# Reading an antibody interface with a lipoyl-binding protein

The target is a lipoyl-binding domain-containing protein from Pseudomonadota, and the sequence here may be just one domain of it. The binder is an antibody Fv, a pair of heavy and light variable domains. All structures and outcomes below are predictions of a model, and none has been measured.

Target sequence: MATEIIIPSDLWEGDEESVITAWLADDGAQVKEGALIAEIMTAKVQHEISAPASGTLSIAKEQDAIVAKGYVIGTIE

Starting design: VH: QVQLVQSGAEVKKPGASVKVSCKAFGYTFTDYFIHWVRQAPGQGLEWVGWIFISIGKTNYAQKFQGRVTMTRDTSISTAYMELSRLRSDDTAVYYCARAAGDDVALGIWGQGTMVTVSS VL: DIQMTQSPSSVSASVGDRVTIACRASESVYNELNWYQQRPGKAPQLLIYAASRLHSGVPSRFSGSGSGTDFTLTINSLQPEDFATYYCQQTFSLPWTFGGGTKLEIK

The predicted pose of the binder on its target:
Amino acid sequence: MATEIIIPSDLWEGDEESVITAWLADDGAQVKEGALIAEIMTAKVQHEISAPASGTLSIAKEQDAIVAKGYVIGTIE
Amino acid sequence: QVQLVQSGAEVKKPGASVKVSCKAFGYTFTDYFIHWVRQAPGQGLEWVGWIFISIGKTNYAQKFQGRVTMTRDTSISTAYMELSRLRSDDTAVYYCARAAGDDVALGIWGQGTMVTVSS
Amino acid sequence: DIQMTQSPSSVSASVGDRVTIACRASESVYNELNWYQQRPGKAPQLLIYAASRLHSGVPSRFSGSGSGTDFTLTINSLQPEDFATYYCQQTFSLPWTFGGGTKLEIK
């Protein structure tokens, strides 16, 4: 069963949008729970996204995608 | 109170360039992206690209890559879109737009700038 | 690129009618589907975001539904001011893409 990678709703204050600036693991790569897998950026602050589970990464939102809190950016199977 | 105000209509010949301005009011300009969307007469909407105002990073739709440049001047809260090597099918109303604030959906739009390209 | 197909391209209806407009994505956009209203000579205005969420100030007679690839905009009890063109738009993938529009004519 796939685990969704979701931008946490409490990661920053307010309703600012953000952009995926980097994926730190390739699509299809094996990742371990807790590993850093993506970087996103709001106006002045970069945030890191960690793998919520171990497994195979499937990227849904590519680099430069605009995202907001609660968005699914990928899955781990 | 949040508002985007665009520069006036332009008439250009094929091969020229056009630069459209979009001045922001009533919010912190550097907190948001500015998107550009165009609409040819009697046609639908076409996304051109975005600029992340805080750092100046851009992303353009592939069909405009190499011909469009988006910039901003944060000191006057103004974004710009320049389109070069104009051709007749670039005739359109060009809009700047910003996210609504509760989502990435485009809730704030400029009034549009008509660009006419004719020989 | 994700193609957005709207149907019908135009619809004619009477005040008080219930009107539905369909939008289909060529691949899943999850719930990242927006609806815009554009009156003649004006900029588009956001109606619905995230498939079903009503933008601030939009009358409750407008509603959106759907997920994945199939989406619907519904106008309950059509009013004379609803004469406009309606566009769906996906924000899941770049380039952002719009449907071809549905022109609503009031009789």
């Amino acid at each position: 069963m796939a685990t969704e990678i979701i931008i946490p709703s409490d990661l920053w204050e307010g309703d600012e949008e953000s952009v995926i600036t980097a994926w730190l693991a390739d699509d299809g790569a094996q990742v371990k729970e807790g590993a850093l897998i993506a970087e996103i950026m709001t106006a002045k602050v970069q945030h890191e996204i960690s793998a919520p589970a171990s497994g195979t990464l499937s990227i849904a939102k590519e680099q430069d995608a605009i995202v907001a809190k609660g968005y699914v950016i990928g899955t781990i199977e | 109170q949040v508002q985007l105000v665009q520069s006036g209509a332009e008439v250009k010949k094929p091969g020229a360039s056009v630069k459209v301005s979009c001045k922001a009011f009533g919010y912190t300009f550097t907190d948001y992206f500015i998107h550009w969307v165009r609409q040819a007469p009697g046609q639908g909407l076409e996304w051109v690209g975005w600029i992340f105002i805080s750092i100046g990073k851009t992303n353009y739709a592939q069909k405009f890559q190499g011909r469009v440049t988006m910039t901003r001047d944060t000191s006057i809260s103004t974004a710009y879109m320049e389109l070069s090597r104009l051709r007749s099918d670039d005739t359109a109303v060009y809009y700047c737009a910003r996210a609504a604030g509760d989502d990435v959906a485009l809730g704030i739009w400029g009034q549009g700038t008509m660009v006419t390209v004719s020989s | 690129d994700i193609q957005m197909t709207q149907s019908p391209s135009s619809v004619s209806a009477s005040v008080g009618d219930r009107v539905t407009i369909a939008c289909r994505a060529s691949e899943s956009v999850y719930n990242e589907l927006n609806w815009y209203q554009q009156r003649p000579g004006k900029a588009p205005q956001l109606l619905i975001y995230a498939a079903s969420r009503l933008h601030s100030g939009v009358p409750s007679r407008f509603s959106g539904s759907g997920s994945g690839t199939d989406f619907t905009l519904t106008i309950n009890s059509l009013q004379p001011e609803d004469f406009a063109t309606y566009y769906c738009q996906q924000t899941f993938s770049l380039p952002w893409t719009f449907g071809g529009g549905t022109k609503l004519e009031i009789k």

The site on the target combines nonpolar strand residues (Val19, Met41, Ile66, Val67) and the acidic Asp64 with loops carrying Asp15, Glu16, Glu17, Lys44, Lys61, Tyr71 and Val72.

Antibody residues are marked heavy or light and numbered sequentially along each chain. Each variant is made from, and compared with, the best design so far, called the working design.

## Variant 1

Q: What follows from heavy Phe52Met + Val104Ile? Heavy Phe52 lies against target Val19, Met41, Thr42 and Ala43, and heavy Val104 against target Ile66, Val67 and Tyr71.

A: The modelled interface improves, and both edits enter the working design. Each new side chain keeps the same partners. Flexible methionine or the slightly larger isoleucine may fit more closely, but their contributions cannot be separated.

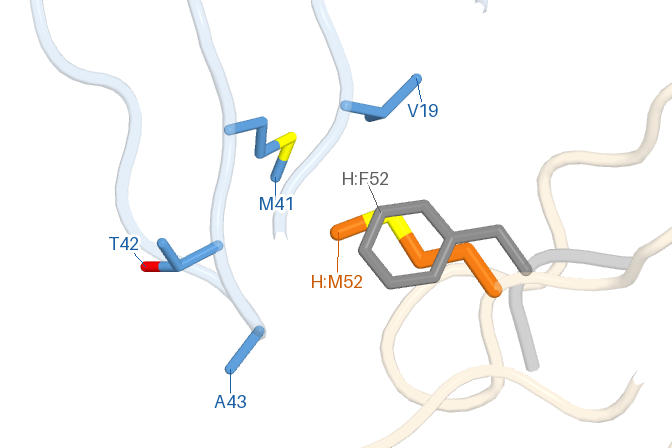
Heavy Phe52Met, with the old side chain gray, the new one orange, and target Val19, Met41, Thr42 and Ala43 blue. Only one of the repeated predictions is pictured each time, with dashes for its possible hydrogen bonds; the text follows the consensus of the predictions, so the two can differ.

## Variant 2

Q: Heavy Ala99 only grazes target Glu17. What does heavy Ala99Asn do?

A: The modelled interface is essentially unchanged, so alanine stays. Asparagine meets Glu17 and hydrogen-bonds to the target Asp15 backbone, while heavy Tyr32 engages target Asp15 and Glu16. Heavy Phe33 loses its backbone hydrogen bond to Glu17, which may offset these gains.

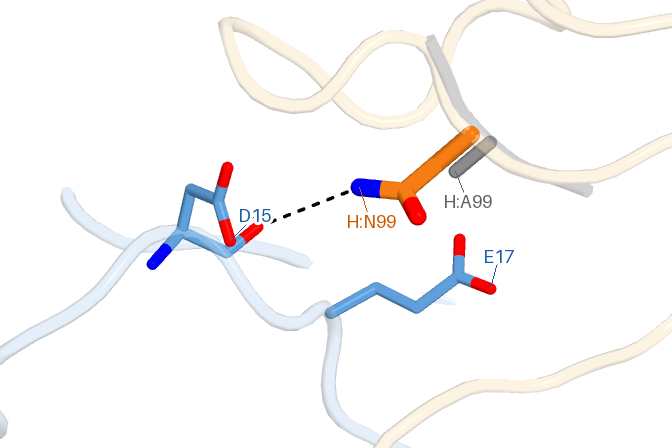
Heavy Ala99Asn beside target Asp15 and Glu17.

## Variant 3

Q: Heavy Asp31 sits near the like charge of target Glu16, and heavy Gly101 scarcely reaches target Asp15. How does heavy Asp31Tyr + Gly101Arg fare?

A: The modelled interface deteriorates, and the pair is dropped. Yet tyrosine rests on target Glu16 and Ala43, and arginine forms a salt bridge with Asp15. These contacts do not explain the result, though losing glycine's backbone freedom could matter.

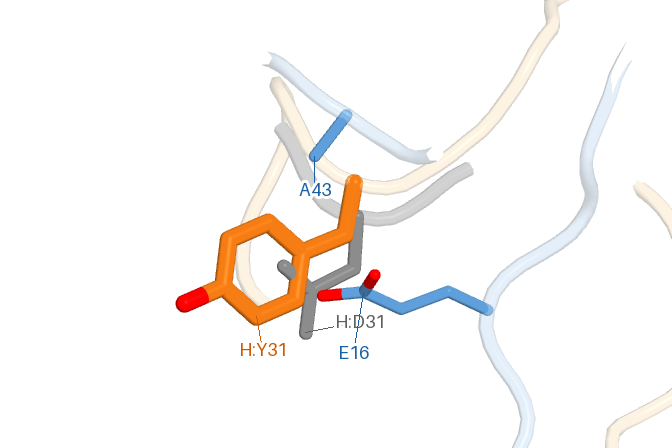
Heavy Asp31Tyr with target Glu16 and Ala43.

## Variant 4

Q: What about heavy Gly101Lys + Ile104Trp? The glycine brushes target Asp15, while the isoleucine covers target Ile66, Val67 and Tyr71.

A: Here the modelled interface deteriorates sharply, and neither edit is kept. The complex cannot be placed reliably, so there are no new contacts to read. Tryptophan may be too bulky, or lysine may disturb the loop.

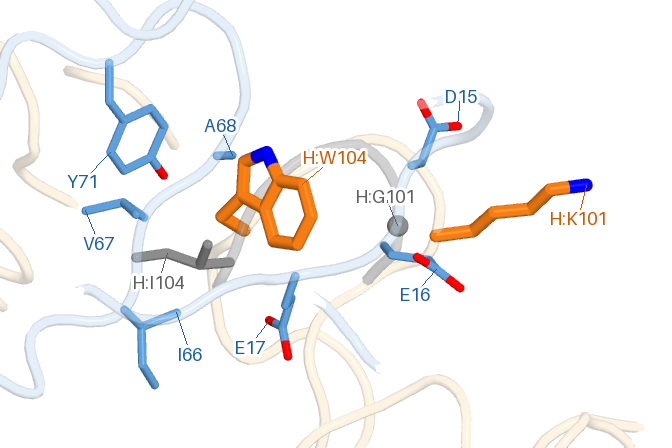
Heavy Gly101Lys + Ile104Trp with target Asp15, Glu16, Glu17, Ile66, Val67, Ala68 and Tyr71.

## Variant 5

Q: With heavy Ile104 resting on target Ile66, Val67 and Tyr71, what comes of heavy Ile104Met alone?

A: The modelled interface deteriorates, so isoleucine remains. Methionine touches the same residues, while hydrogen bonds rearrange around the target's acidic loop and heavy Met52 leaves target Ala43. The patch probably suits a compact, branched side chain better than a long, flexible one.

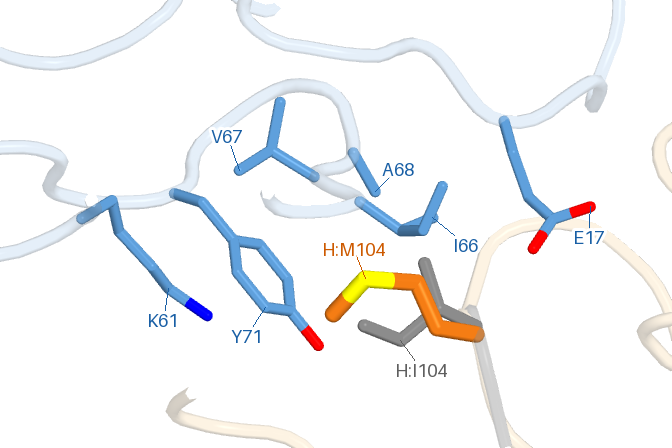
Heavy Ile104Met among target Glu17, Lys61, Ile66, Val67, Ala68 and Tyr71.

## Variant 6

Q: Heavy Phe33 contacts target Glu17, Ser18, Val19 and Ile66, with a backbone hydrogen bond to Glu17. What happens with heavy Phe33Arg?

A: A large deterioration of the modelled interface rules the edit out. Arginine keeps most partners and adds a salt bridge to Glu17, but loses Ser18, and heavy Met52 leaves target Thr42. Burying a charge beside valine and isoleucine likely costs more than the bridge returns.

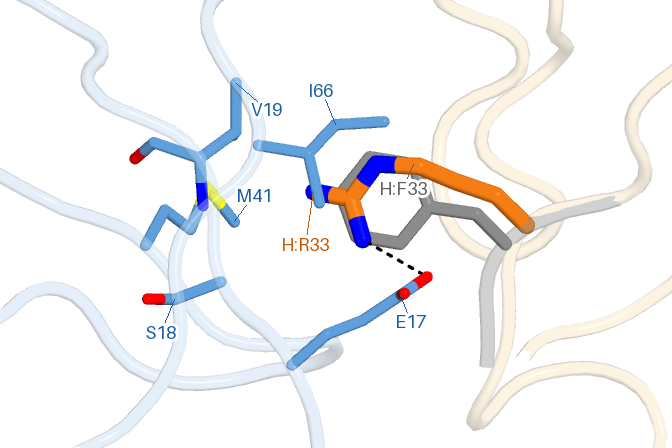
Heavy Phe33Arg with target Glu17, Ser18, Val19, Met41 and Ile66.

## Variant 7

Q: Where does heavy Ala99Pro + Ile104Val lead? The alanine just reaches target Glu17, and the isoleucine sits on target Ile66, Val67 and Tyr71.

A: The modelled interface deteriorates, and the working design stands. Proline leans on Glu17, and valine keeps isoleucine's partners. Valine may fill the space less well, or proline may constrain the loop; either could be responsible.

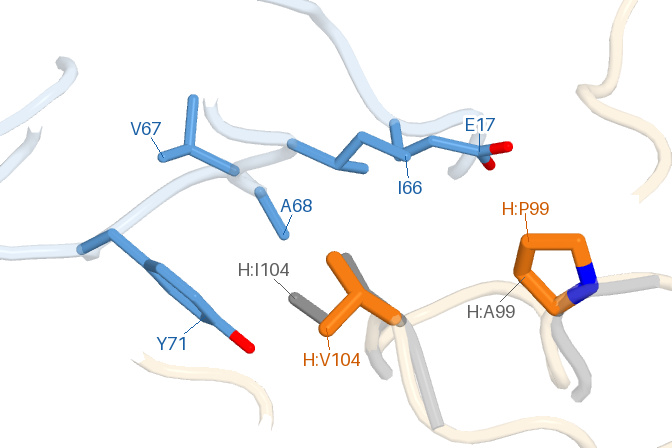
Heavy Ala99Pro + Ile104Val with target Glu17, Ile66, Val67, Ala68 and Tyr71.

## Variant 8

Q: Heavy Ala99His puts a ring where alanine skims target Glu17. What is the effect?

A: The modelled interface holds about level, and the edit is not adopted. Histidine hydrogen-bonds to the target Asp15 backbone and touches target Glu16 and Glu17. Heavy Tyr32 also engages Asp15, but heavy Met52 loses target Val19. As with asparagine, extra contact with this loop seems to bring little.

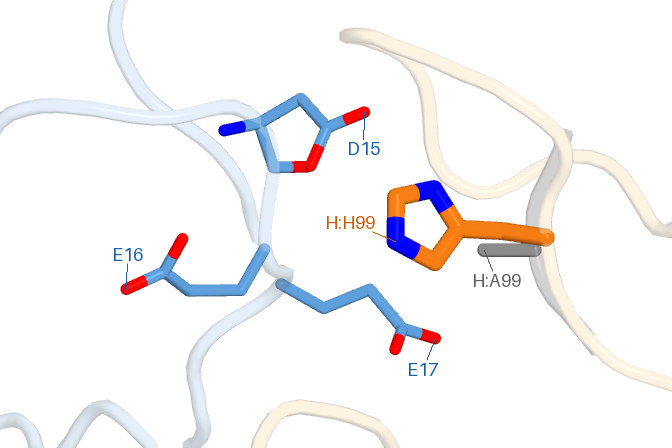
Heavy Ala99His beside target Asp15, Glu16 and Glu17.

## Variant 9

Q: Heavy Asp103 hydrogen-bonds to target Tyr71, while light Tyr30 has no consistent target partner. What does heavy Asp103Gly + light Tyr30Leu bring?

A: The modelled interface improves, and both edits carry forward. Glycine hardly contacts Tyr71, while leucine settles against target Val72. Heavy Tyr32 and His35 gain hydrogen bonds to the acidic loop as heavy Phe33 and light Phe92 lose their backbone ones. The new nonpolar contact may help, as may removing a carboxylate near an acidic target.

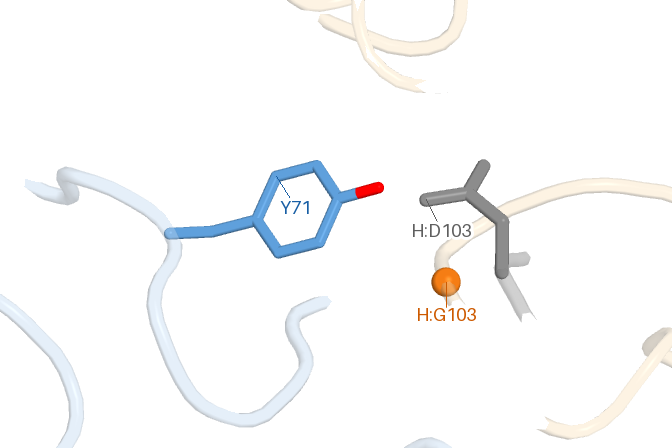
Heavy Asp103Gly next to target Tyr71.

## Variant 10

Q: Heavy Trp50 now spans target Val19 and Ile66. How does heavy Trp50His compare?

A: There is little net change in the modelled interface, and tryptophan stays. Histidine retains only Ile66. Heavy Phe33 also loses Val19, while heavy Met52 regains it, so a neighbour may partly compensate for the smaller ring.

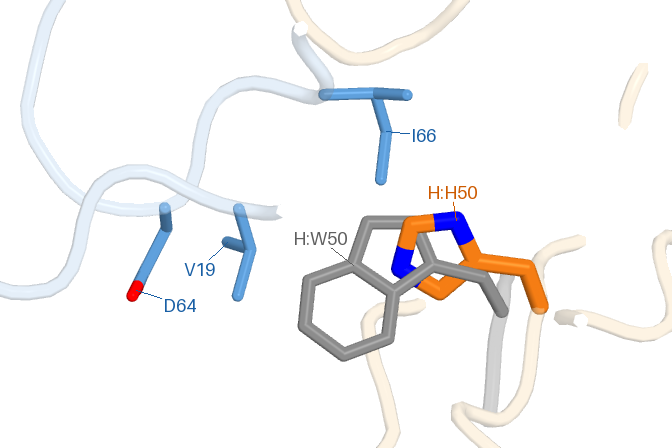
Heavy Trp50His with target Val19, Asp64 and Ile66.

## Variant 11

Q: What results from light Phe92Ile, which replaces a ring lying on target Ala60 and Lys61?

A: With this edit the modelled interface improves, and isoleucine joins the working design. It touches only Lys61, so the contacts alone do not explain the gain. A smaller, branched side chain may sit more comfortably beside the lysine.

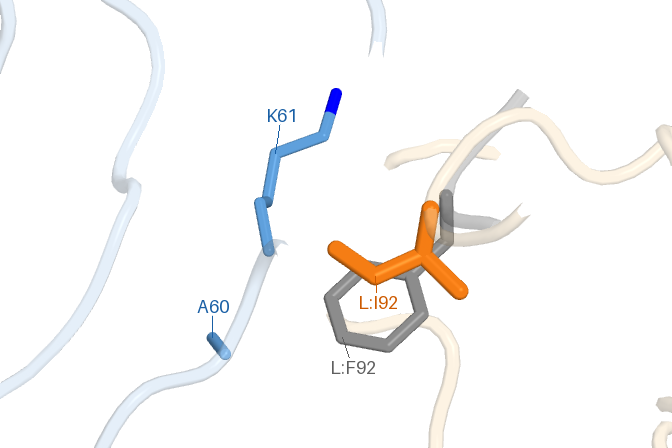
Light Phe92Ile beside target Ala60 and Lys61.

## Variant 12

Q: Heavy Tyr32 hydrogen-bonds to target Asp15 and rests on target Glu16; light Ala50 grazes target Tyr71. What of heavy Tyr32Asn + light Ala50Trp?

A: The modelled interface stays much the same, and neither edit is retained. Asparagine hydrogen-bonds to target Glu17, and tryptophan lies against Tyr71. Among other shifts, heavy Asp31 loses a salt bridge it has by now formed with target Lys44. Gains and losses plausibly cancel.

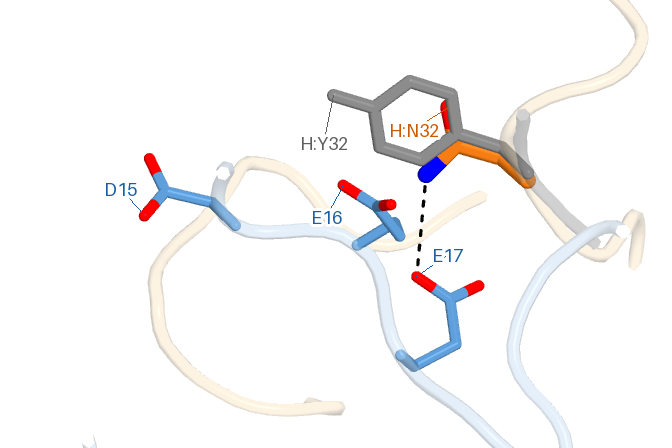
Heavy Tyr32Asn with target Asp15, Glu16 and Glu17.

## Variant 13

Q: Heavy Lys57 forms a salt bridge with target Asp64, and light Leu30 touches target Val72. How does heavy Lys57Gly + light Leu30Lys turn out?

A: The modelled interface deteriorates severely, and both edits are discarded. Glycine makes no lasting target contact, and the new lysine only brushes target Ala60. Losing the salt bridge, the nonpolar contact or both is the likely cause.

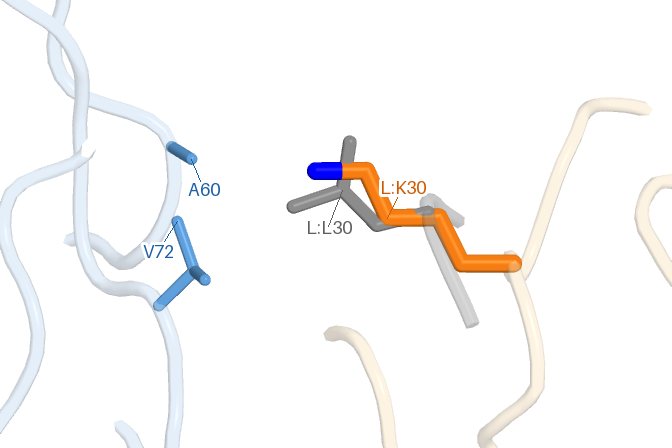
Light Leu30Lys with target Ala60 and Val72.

## Variant 14

Q: Light Glu32 lies against target Lys61 and Tyr71 and pairs its charge with that lysine, which light Ile92 also touches. What does light Glu32Asp + Ile92Trp do?

A: The modelled interface deteriorates greatly, so the pair is set aside. Aspartate keeps the salt bridge and Tyr71 but no longer lies along Lys61; tryptophan covers target Ala60 and Lys61. A shorter acid or a bulkier ring may spoil the fit around the lysine.

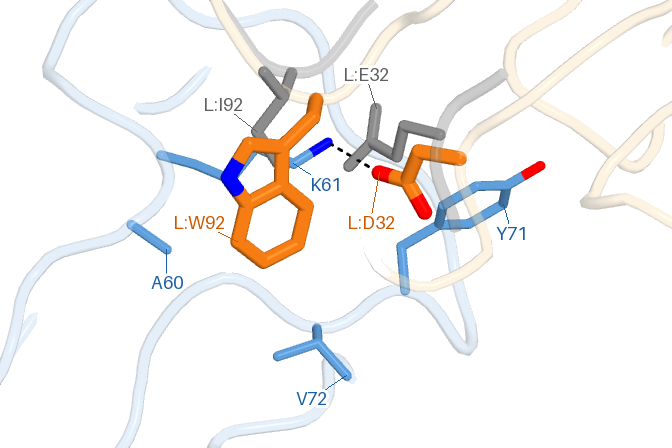
Light Glu32Asp + Ile92Trp with target Ala60, Lys61, Tyr71 and Val72.

## Variant 15

Q: Heavy Asp31 pairs with target Lys44. Heavy Ile104 now contacts target Ile66, Val67, Ala68 and Tyr71, with a backbone hydrogen bond to the tyrosine. What follows from heavy Asp31Asn + Ile104Met?

A: The modelled interface deteriorates, leaving the working design as it is. Asparagine gives up the salt bridge, and methionine loses Ala68 and the hydrogen bond. Since methionine alone is unfavorable in variant 5, the cost of the asparagine is uncertain.

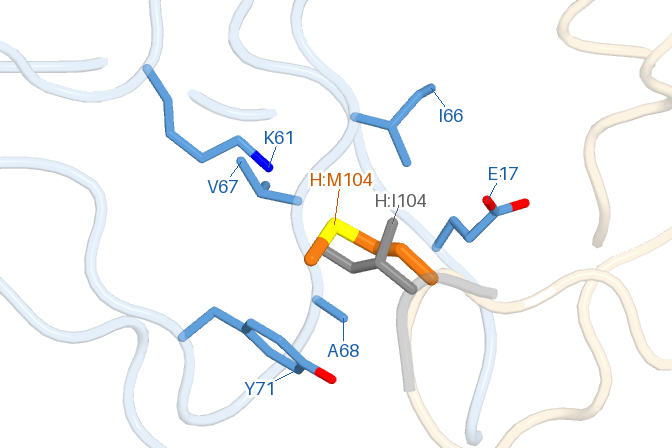
Heavy Ile104Met with target Glu17, Lys61, Ile66, Val67, Ala68 and Tyr71.

## What the target asks of a binder

The best design carries heavy Phe52Met + Asp103Gly + Val104Ile and light Tyr30Leu + Phe92Ile. Its modelled interface improves greatly on the start and is predicted with confidence.

Final design: VH: QVQLVQSGAEVKKPGASVKVSCKAFGYTFTDYFIHWVRQAPGQGLEWVGWIMISIGKTNYAQKFQGRVTMTRDTSISTAYMELSRLRSDDTAVYYCARAAGDGIALGIWGQGTMVTVSS VL: DIQMTQSPSSVSASVGDRVTIACRASESVLNELNWYQQRPGKAPQLLIYAASRLHSGVPSRFSGSGSGTDFTLTINSLQPEDFATYYCQQTISLPWTFGGGTKLEIK

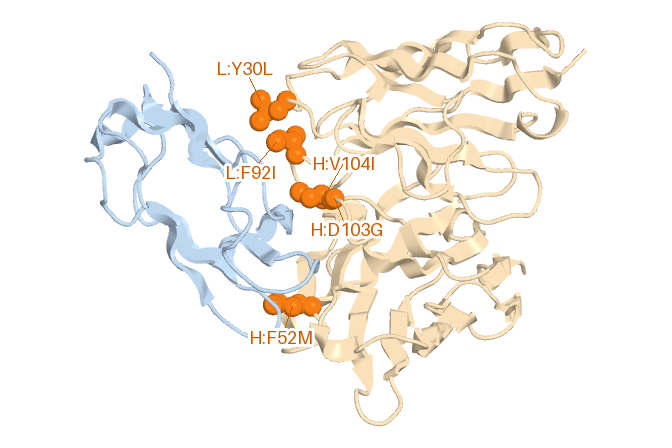
The whole final complex, with the target pale blue, the binder pale orange and side chains that differ from the start as orange spheres.

The predictions favor nonpolar cover for the target's strands: heavy Phe33 and Trp50 over target Val19 and Ile66, heavy Met52 and Ile55 on target Met41, and branched heavy Ile104 against target Ile66 and Tyr71. They also favor medium aliphatic side chains at light 92 and at light 30, the latter in combination with glycine at heavy 103. Around this core, the favored design matches charges, with heavy Lys57 facing target Asp64, light Glu32 facing target Lys61, and heavy Asp31 facing target Lys44.

The predictions disfavor arginine at heavy 33 and methionine at heavy 104. Paired edits suggest caution, too, with tryptophan at heavy 104 or light 92, basic residues at heavy 101 or light 30, and removing or shortening the charged partners. Extra bonds to the target's acidic loop bring no predicted gain by themselves, so a close fit on the nonpolar surface appears to matter more.